The starting design is a 63-residue minibinder with three helices, set against a lipocalin-like domain-containing protein from Saprospiraceae. The target sequence shown may be one domain of that protein.

Target: MQKLKYMILLASLSIFFGACPYESTVPIDSPQIRIDSQLLGDWKDSKDEKEHYQIKSLDSFIYEIIKYNKDEREETKYNAYISVINTTKFLNLWEIKSDQSNSTYNLYKIEKMDSKLLIISEVTENIIEKFTTSEALKIFISENMHHSFFYNKEKMKLIHY

Starting design: GLTPNQKSARKLLIKKVKQLMRDKGMTSAEAISEIFNRILPYVYPEEEDFYKSLEKDLKKLFA

The binder's Leu12, Ile39, Tyr42, Val43 and Tyr51 gather around the target's Phe149. Polar links lie nearby, including salt bridges from the binder's Lys15 and Lys16 to the target's Glu143 and Glu129. All structures and outcomes here are computed, with each verdict coming from a modelled interface and none from an experiment.

Each trial makes one substitution in the template, the best design so far, and is compared with it.

What does p.Lys15Arg do in helix 1, where the lysine forms a salt bridge with the target's Glu143? The variant ranks worse, so the starting design remains the template. Arginine makes the same salt bridge, and the contacts do not explain the decline.

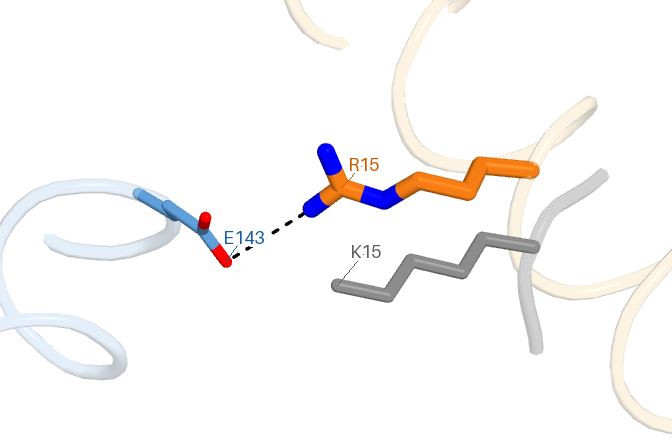
Close-up of p.Lys15Arg by the target's Glu143, with the old side chain gray, the new one orange and target residues blue. Throughout, dashed lines are the polar contacts of just the one model drawn; the text goes by what most predictions agree on, which may be fewer bonds.

How does p.Asn5Glu fare, early in helix 1, where the asparagine only grazes the target's His146 and His147? It is predicted to impair binding and is dropped. Glutamate stays just as loosely associated with the histidines, so it may bring a charge to the edge of the interface without finding a partner.

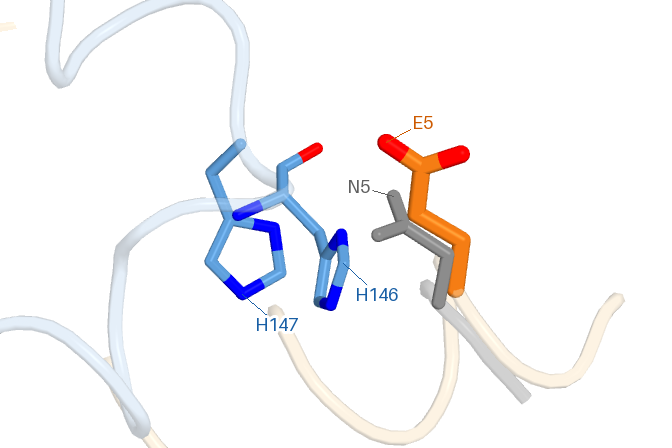
The p.Asn5Glu substitution beside the target's His146 and His147.

What follows from p.Glu47Lys, which reverses the charge of a helix 3 residue hydrogen-bonded to the target's Ser148? This design ranks far worse, and Glu47 stays. The model cannot place the binder reliably, so no new contacts can be read. A plausible cause is that lysine cannot accept a hydrogen bond as the carboxylate can.

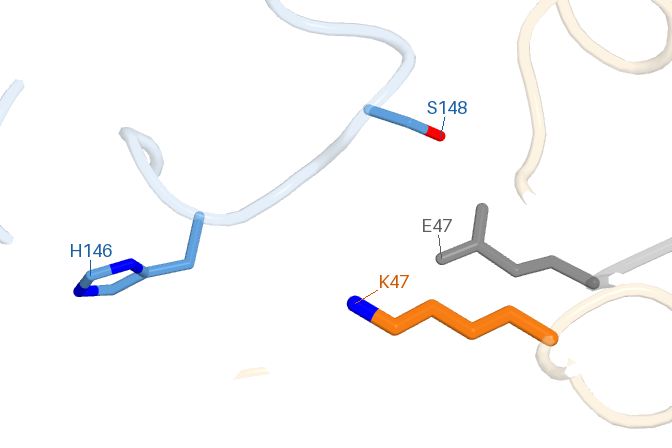
The site of p.Glu47Lys, with the target's His146 and Ser148.

What happens with p.Tyr51Leu, in helix 3, where the tyrosine rests against the target's Phe149? Predicted binding is greatly impaired, and the substitution is discarded. Leucine still reaches Phe149, but the binder shifts. Its Ser8 trades the target's His147 for the backbone of Glu143, and the links from its Lys16 to Glu129 and its Arg38 to Asn126 break. The larger aromatic side chain probably helps set the binder's position.

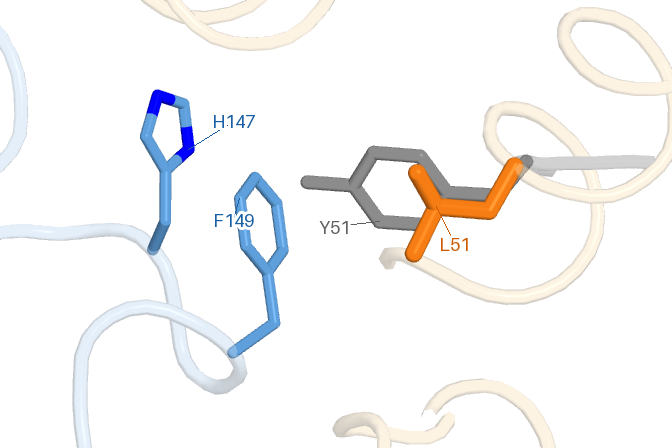
A view of p.Tyr51Leu with the target's His147 and Phe149.

And p.Tyr44Leu, in the loop after helix 2, where the tyrosine lies against the target's Ser148? It ranks better and becomes the template. Leucine hardly reaches Ser148, but the binder's Tyr42 now meets the target's Ala19 and hydrogen-bonds to its backbone. The binder's Lys16 swaps its Glu129 salt bridge for a bond to the backbone of Ile128, while Arg38 loses its backbone bond to Asn126. The smaller side chain may let its neighbours settle more favorably.

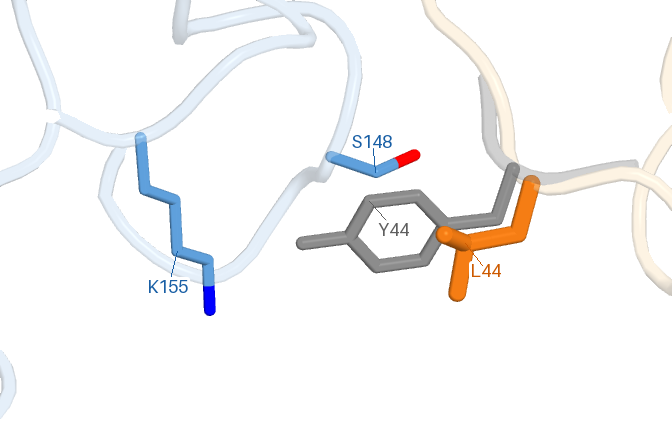
Close-up of p.Tyr44Leu with the target's Ser148 and Lys155.

What comes of p.Val43Leu, in the same loop, where the valine sits against the target's Phe149? The result ranks worse, leaving valine in place. Leucine only brushes Phe149 and Lys153. The binder's Asn5 and Ser8 gain contacts with the target's His146 and Glu143, but its Leu12 leaves Asn144. A short, branched side chain seems to fit this spot more closely.

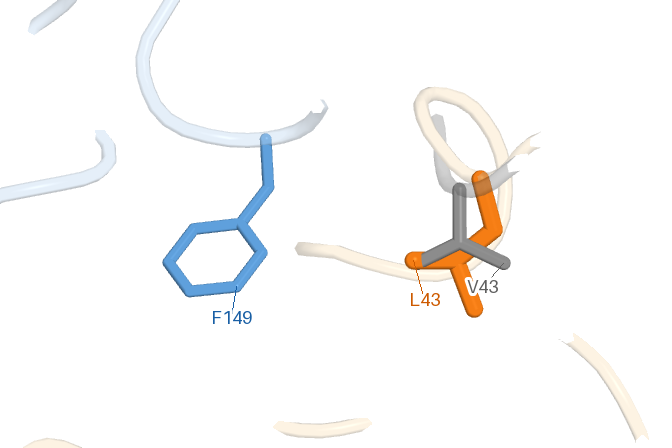
The p.Val43Leu substitution near the target's Phe149, with the old binder laid onto the new pose.

How does the complex respond to p.Ala9Tyr, in helix 1, where the alanine makes only faint contact with the target's His147? The design ranks far worse and is set aside. No dependable docking emerges. The ring may simply be too large, since a light contact need not mean there is room to fill.

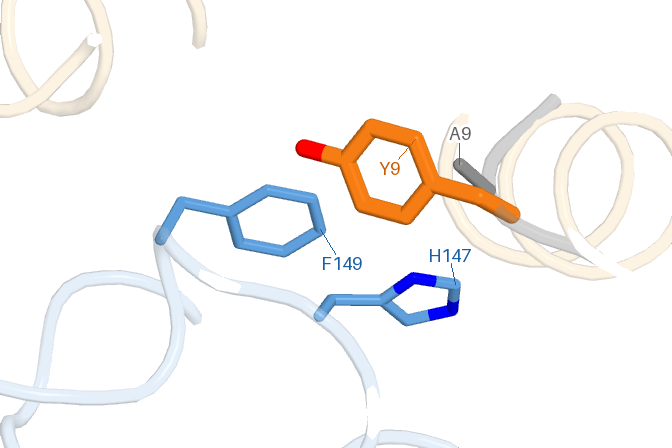
The p.Ala9Tyr variant laid onto the earlier design's pose, with the target's His147 and Phe149.

What is the effect of p.Lys16Trp, in helix 1, where the lysine leans on the target's Ile128 and hydrogen-bonds to its backbone? It is predicted to improve binding greatly and is carried forward with Leu44. Tryptophan spreads along the target loop from Asn126 to Glu129, reaches Phe149 and hydrogen-bonds to Glu129. The binder's Leu12 and Gln19 gain contact with the target's Phe140 and Ile128 respectively, although Arg38 loses Ile128. The indole likely suits this site because it combines a broad nonpolar face with a hydrogen-bond donor.

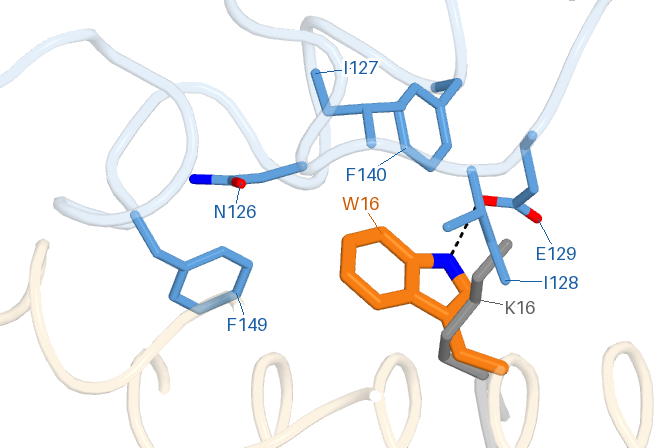
The p.Lys16Trp substitution among the target's Asn126, Ile127, Ile128, Glu129, Phe140 and Phe149.

How does p.Asn5Glu behave in this template, where the asparagine hydrogen-bonds to the target's His147? The ranking is about the same, and Asn5 is retained. Glutamate merely skims His147, and the binder's Ser8 loses a bond to the backbone of Glu143. The contacts do not show why a substitution that ranked worse earlier is neutral here, but it helps in neither setting.

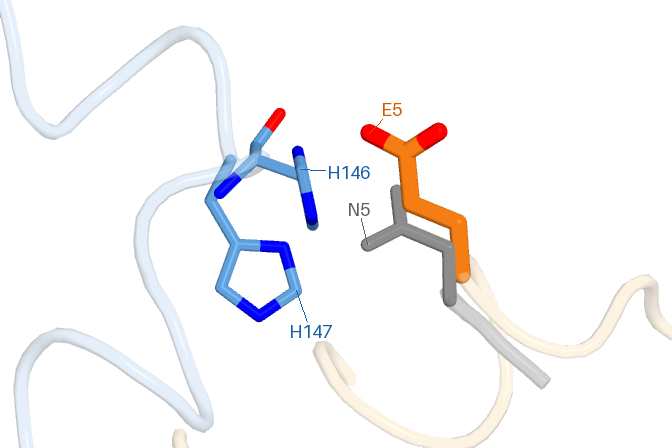
Close-up of p.Asn5Glu with the target's His146 and His147.

What does p.Val43Lys bring to the loop position that lies against the target's Phe149? Predicted binding is impaired, so the template stands. Lysine loses Phe149 and comes only lightly against Ser148. The binder's Ala9 gains the target's His147, but its Leu20 parts from Ile128 and its Pro41 loses a backbone bond to Lys153. Like leucine, the longer side chain appears unable to reproduce valine's fit.

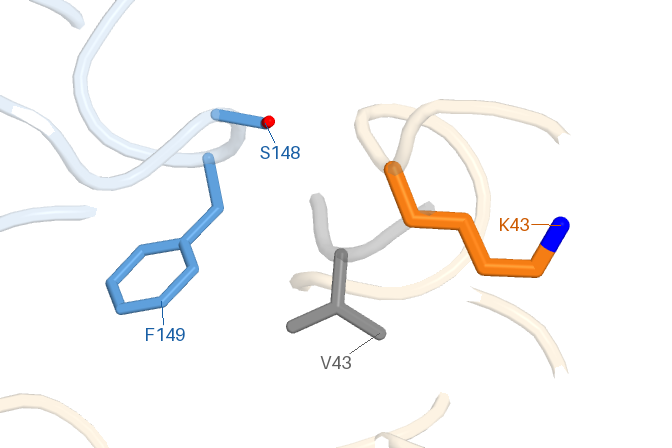
The site of p.Val43Lys, with the target's Ser148 and Phe149.

Where does p.Arg38Lys lead, given that this helix 2 arginine touches the target's Asn126 and hydrogen-bonds to the backbone of Glu125? It leaves the ranking essentially unchanged and is not adopted. Lysine keeps the Asn126 contact without the hydrogen bond, which suggests that this bond contributes little.

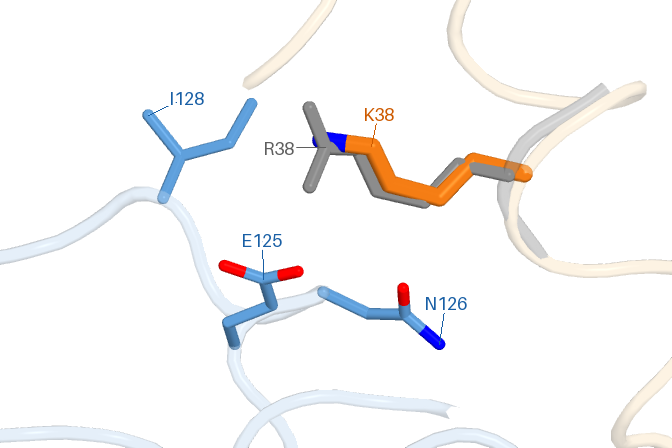
A view of p.Arg38Lys with the target's Glu125, Asn126 and Ile128.

What about p.Leu12Tyr, in helix 1, where the leucine nestles against the target's Phe140 and Phe149? This one ranks worse and goes no further. Tyrosine keeps both, adds Ile128, Glu129 and Phe150, and hydrogen-bonds to Glu129 and the backbones of Asn126 and Ile128. However, the binder's Asn5 and Ser8 lose bonds to the target's His147 and Glu143, and its Trp16 loses Ile127. The ring seems to make its own contacts at the expense of the rest of helix 1.

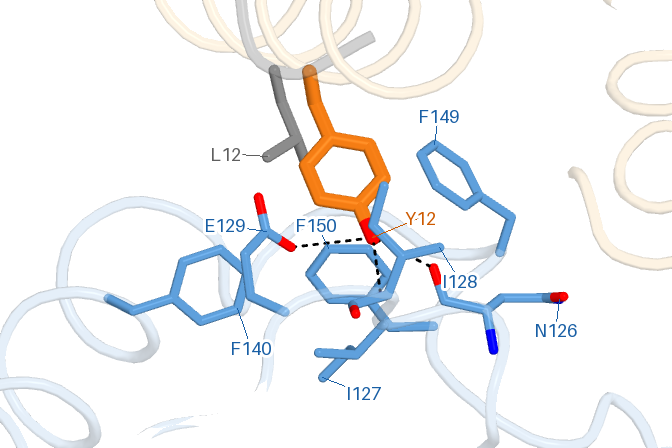
The p.Leu12Tyr substitution with the target's Asn126 to Glu129, Phe140, Phe149 and Phe150.

How does p.Gln19Tyr compare, farther along helix 1, where the glutamine lies against the target's Ile128? There is no clear difference in rank, and the template is kept. Tyrosine touches the same isoleucine, so its extra bulk apparently finds nothing more to engage.

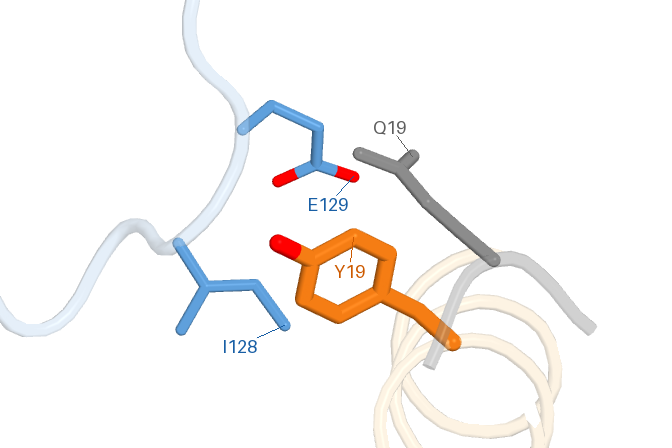
Close-up of p.Gln19Tyr by the target's Ile128 and Glu129.

What does p.Gln19Met make of that same glutamine contact with the target's Ile128? It is predicted to improve binding, and joins Leu44 and Trp16 in the template. Methionine covers both Ile128 and Glu129, and the binder's Arg38 regains Ile128. A flexible, nonpolar chain can probably follow this surface better than a polar amide or a rigid ring.

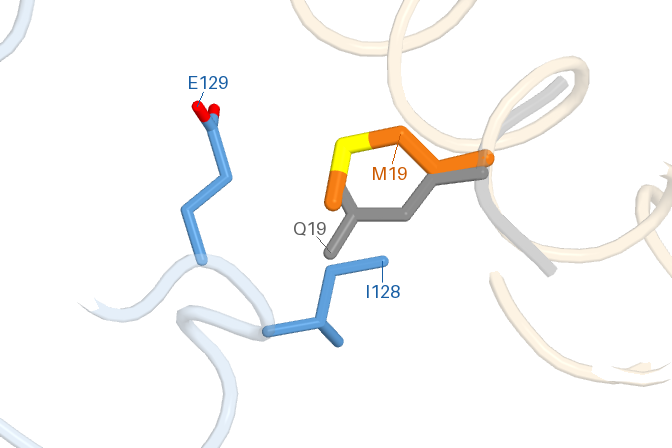
The p.Gln19Met substitution beside the target's Ile128 and Glu129.

What results from p.Glu47Ile, which puts a nonpolar residue where the glutamate hydrogen-bonds to the target's Ser148? The variant ranks far worse and is rejected. Isoleucine scarcely meets Ser148, and the binder's Leu13 and Val43 both come away from Phe149. Taken with the lysine trial, this suggests that the carboxylate's bond helps hold the surrounding nonpolar contacts together.

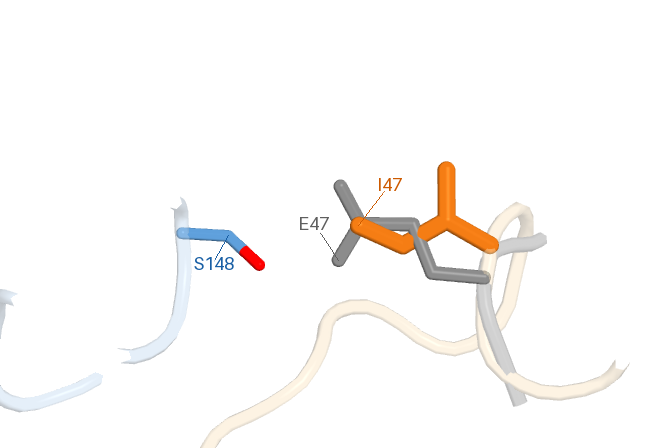
The site of p.Glu47Ile, with the target's Ser148.

How does p.Leu12Phe play out, with the leucine now touching the target's Phe140, Asn144, Phe149 and Phe150? Binding is predicted to be much impaired, so Leu12 stays. Phenylalanine keeps all but Phe150, and the binder's Arg38 gains a backbone bond to Asn126. Yet its Leu13 leaves Phe149, and its Lys15 and Trp16 lose a contact and a hydrogen bond, respectively, with Glu129. Both rings tried here seem to crowd helix 1, with tyrosine's hydrogen bonds perhaps offsetting part of the cost.

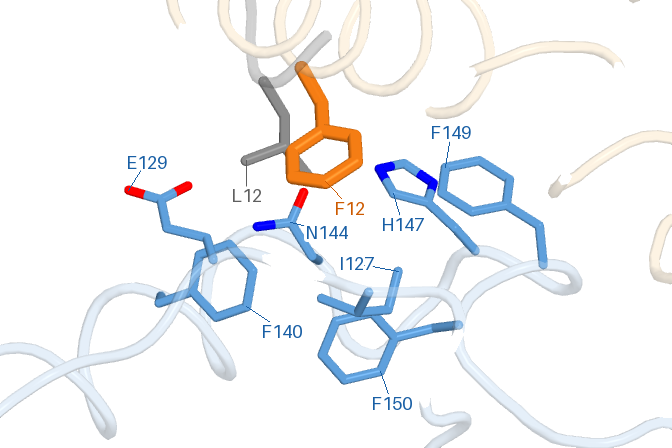
The p.Leu12Phe substitution with the target's Ile127, Glu129, Phe140, Asn144, His147, Phe149 and Phe150.

The best design overall carries p.Lys16Trp + p.Gln19Met + p.Tyr44Leu. It ranks far better than the start, and its interface is predicted with confidence.

Final design: GLTPNQKSARKLLIKWVKMLMRDKGMTSAEAISEIFNRILPYVLPEEEDFYKSLEKDLKKLFA

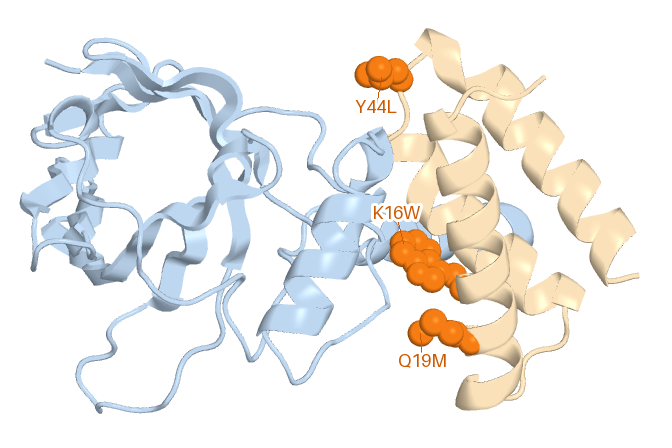
The whole final complex, with the target pale blue, the binder pale orange and the side chains that differ from the start as orange spheres.

For this target, the predictions favor a closely fitted nonpolar cluster around Phe149. In the binder, that means leucine at 12, compact valine at 43 and aromatic tyrosine at 51, supported by Leu13, Ile39 and Tyr42. They also favor covering the target's loop from Asn126 to Glu129 with tryptophan at binder position 16 and flexible methionine at 19. Near the target's Ser148, they prefer a hydrogen-bonding glutamate at binder position 47, and leucine over tyrosine at 44.

Binder position 38 tolerates either arginine or lysine, while arginine at 15 and glutamate at 5 offer no advantage. The changes to avoid, by these predictions, are aromatic rings at 9 or 12, longer side chains at 43, a smaller aliphatic residue at 51 and loss of the carboxylate at 47.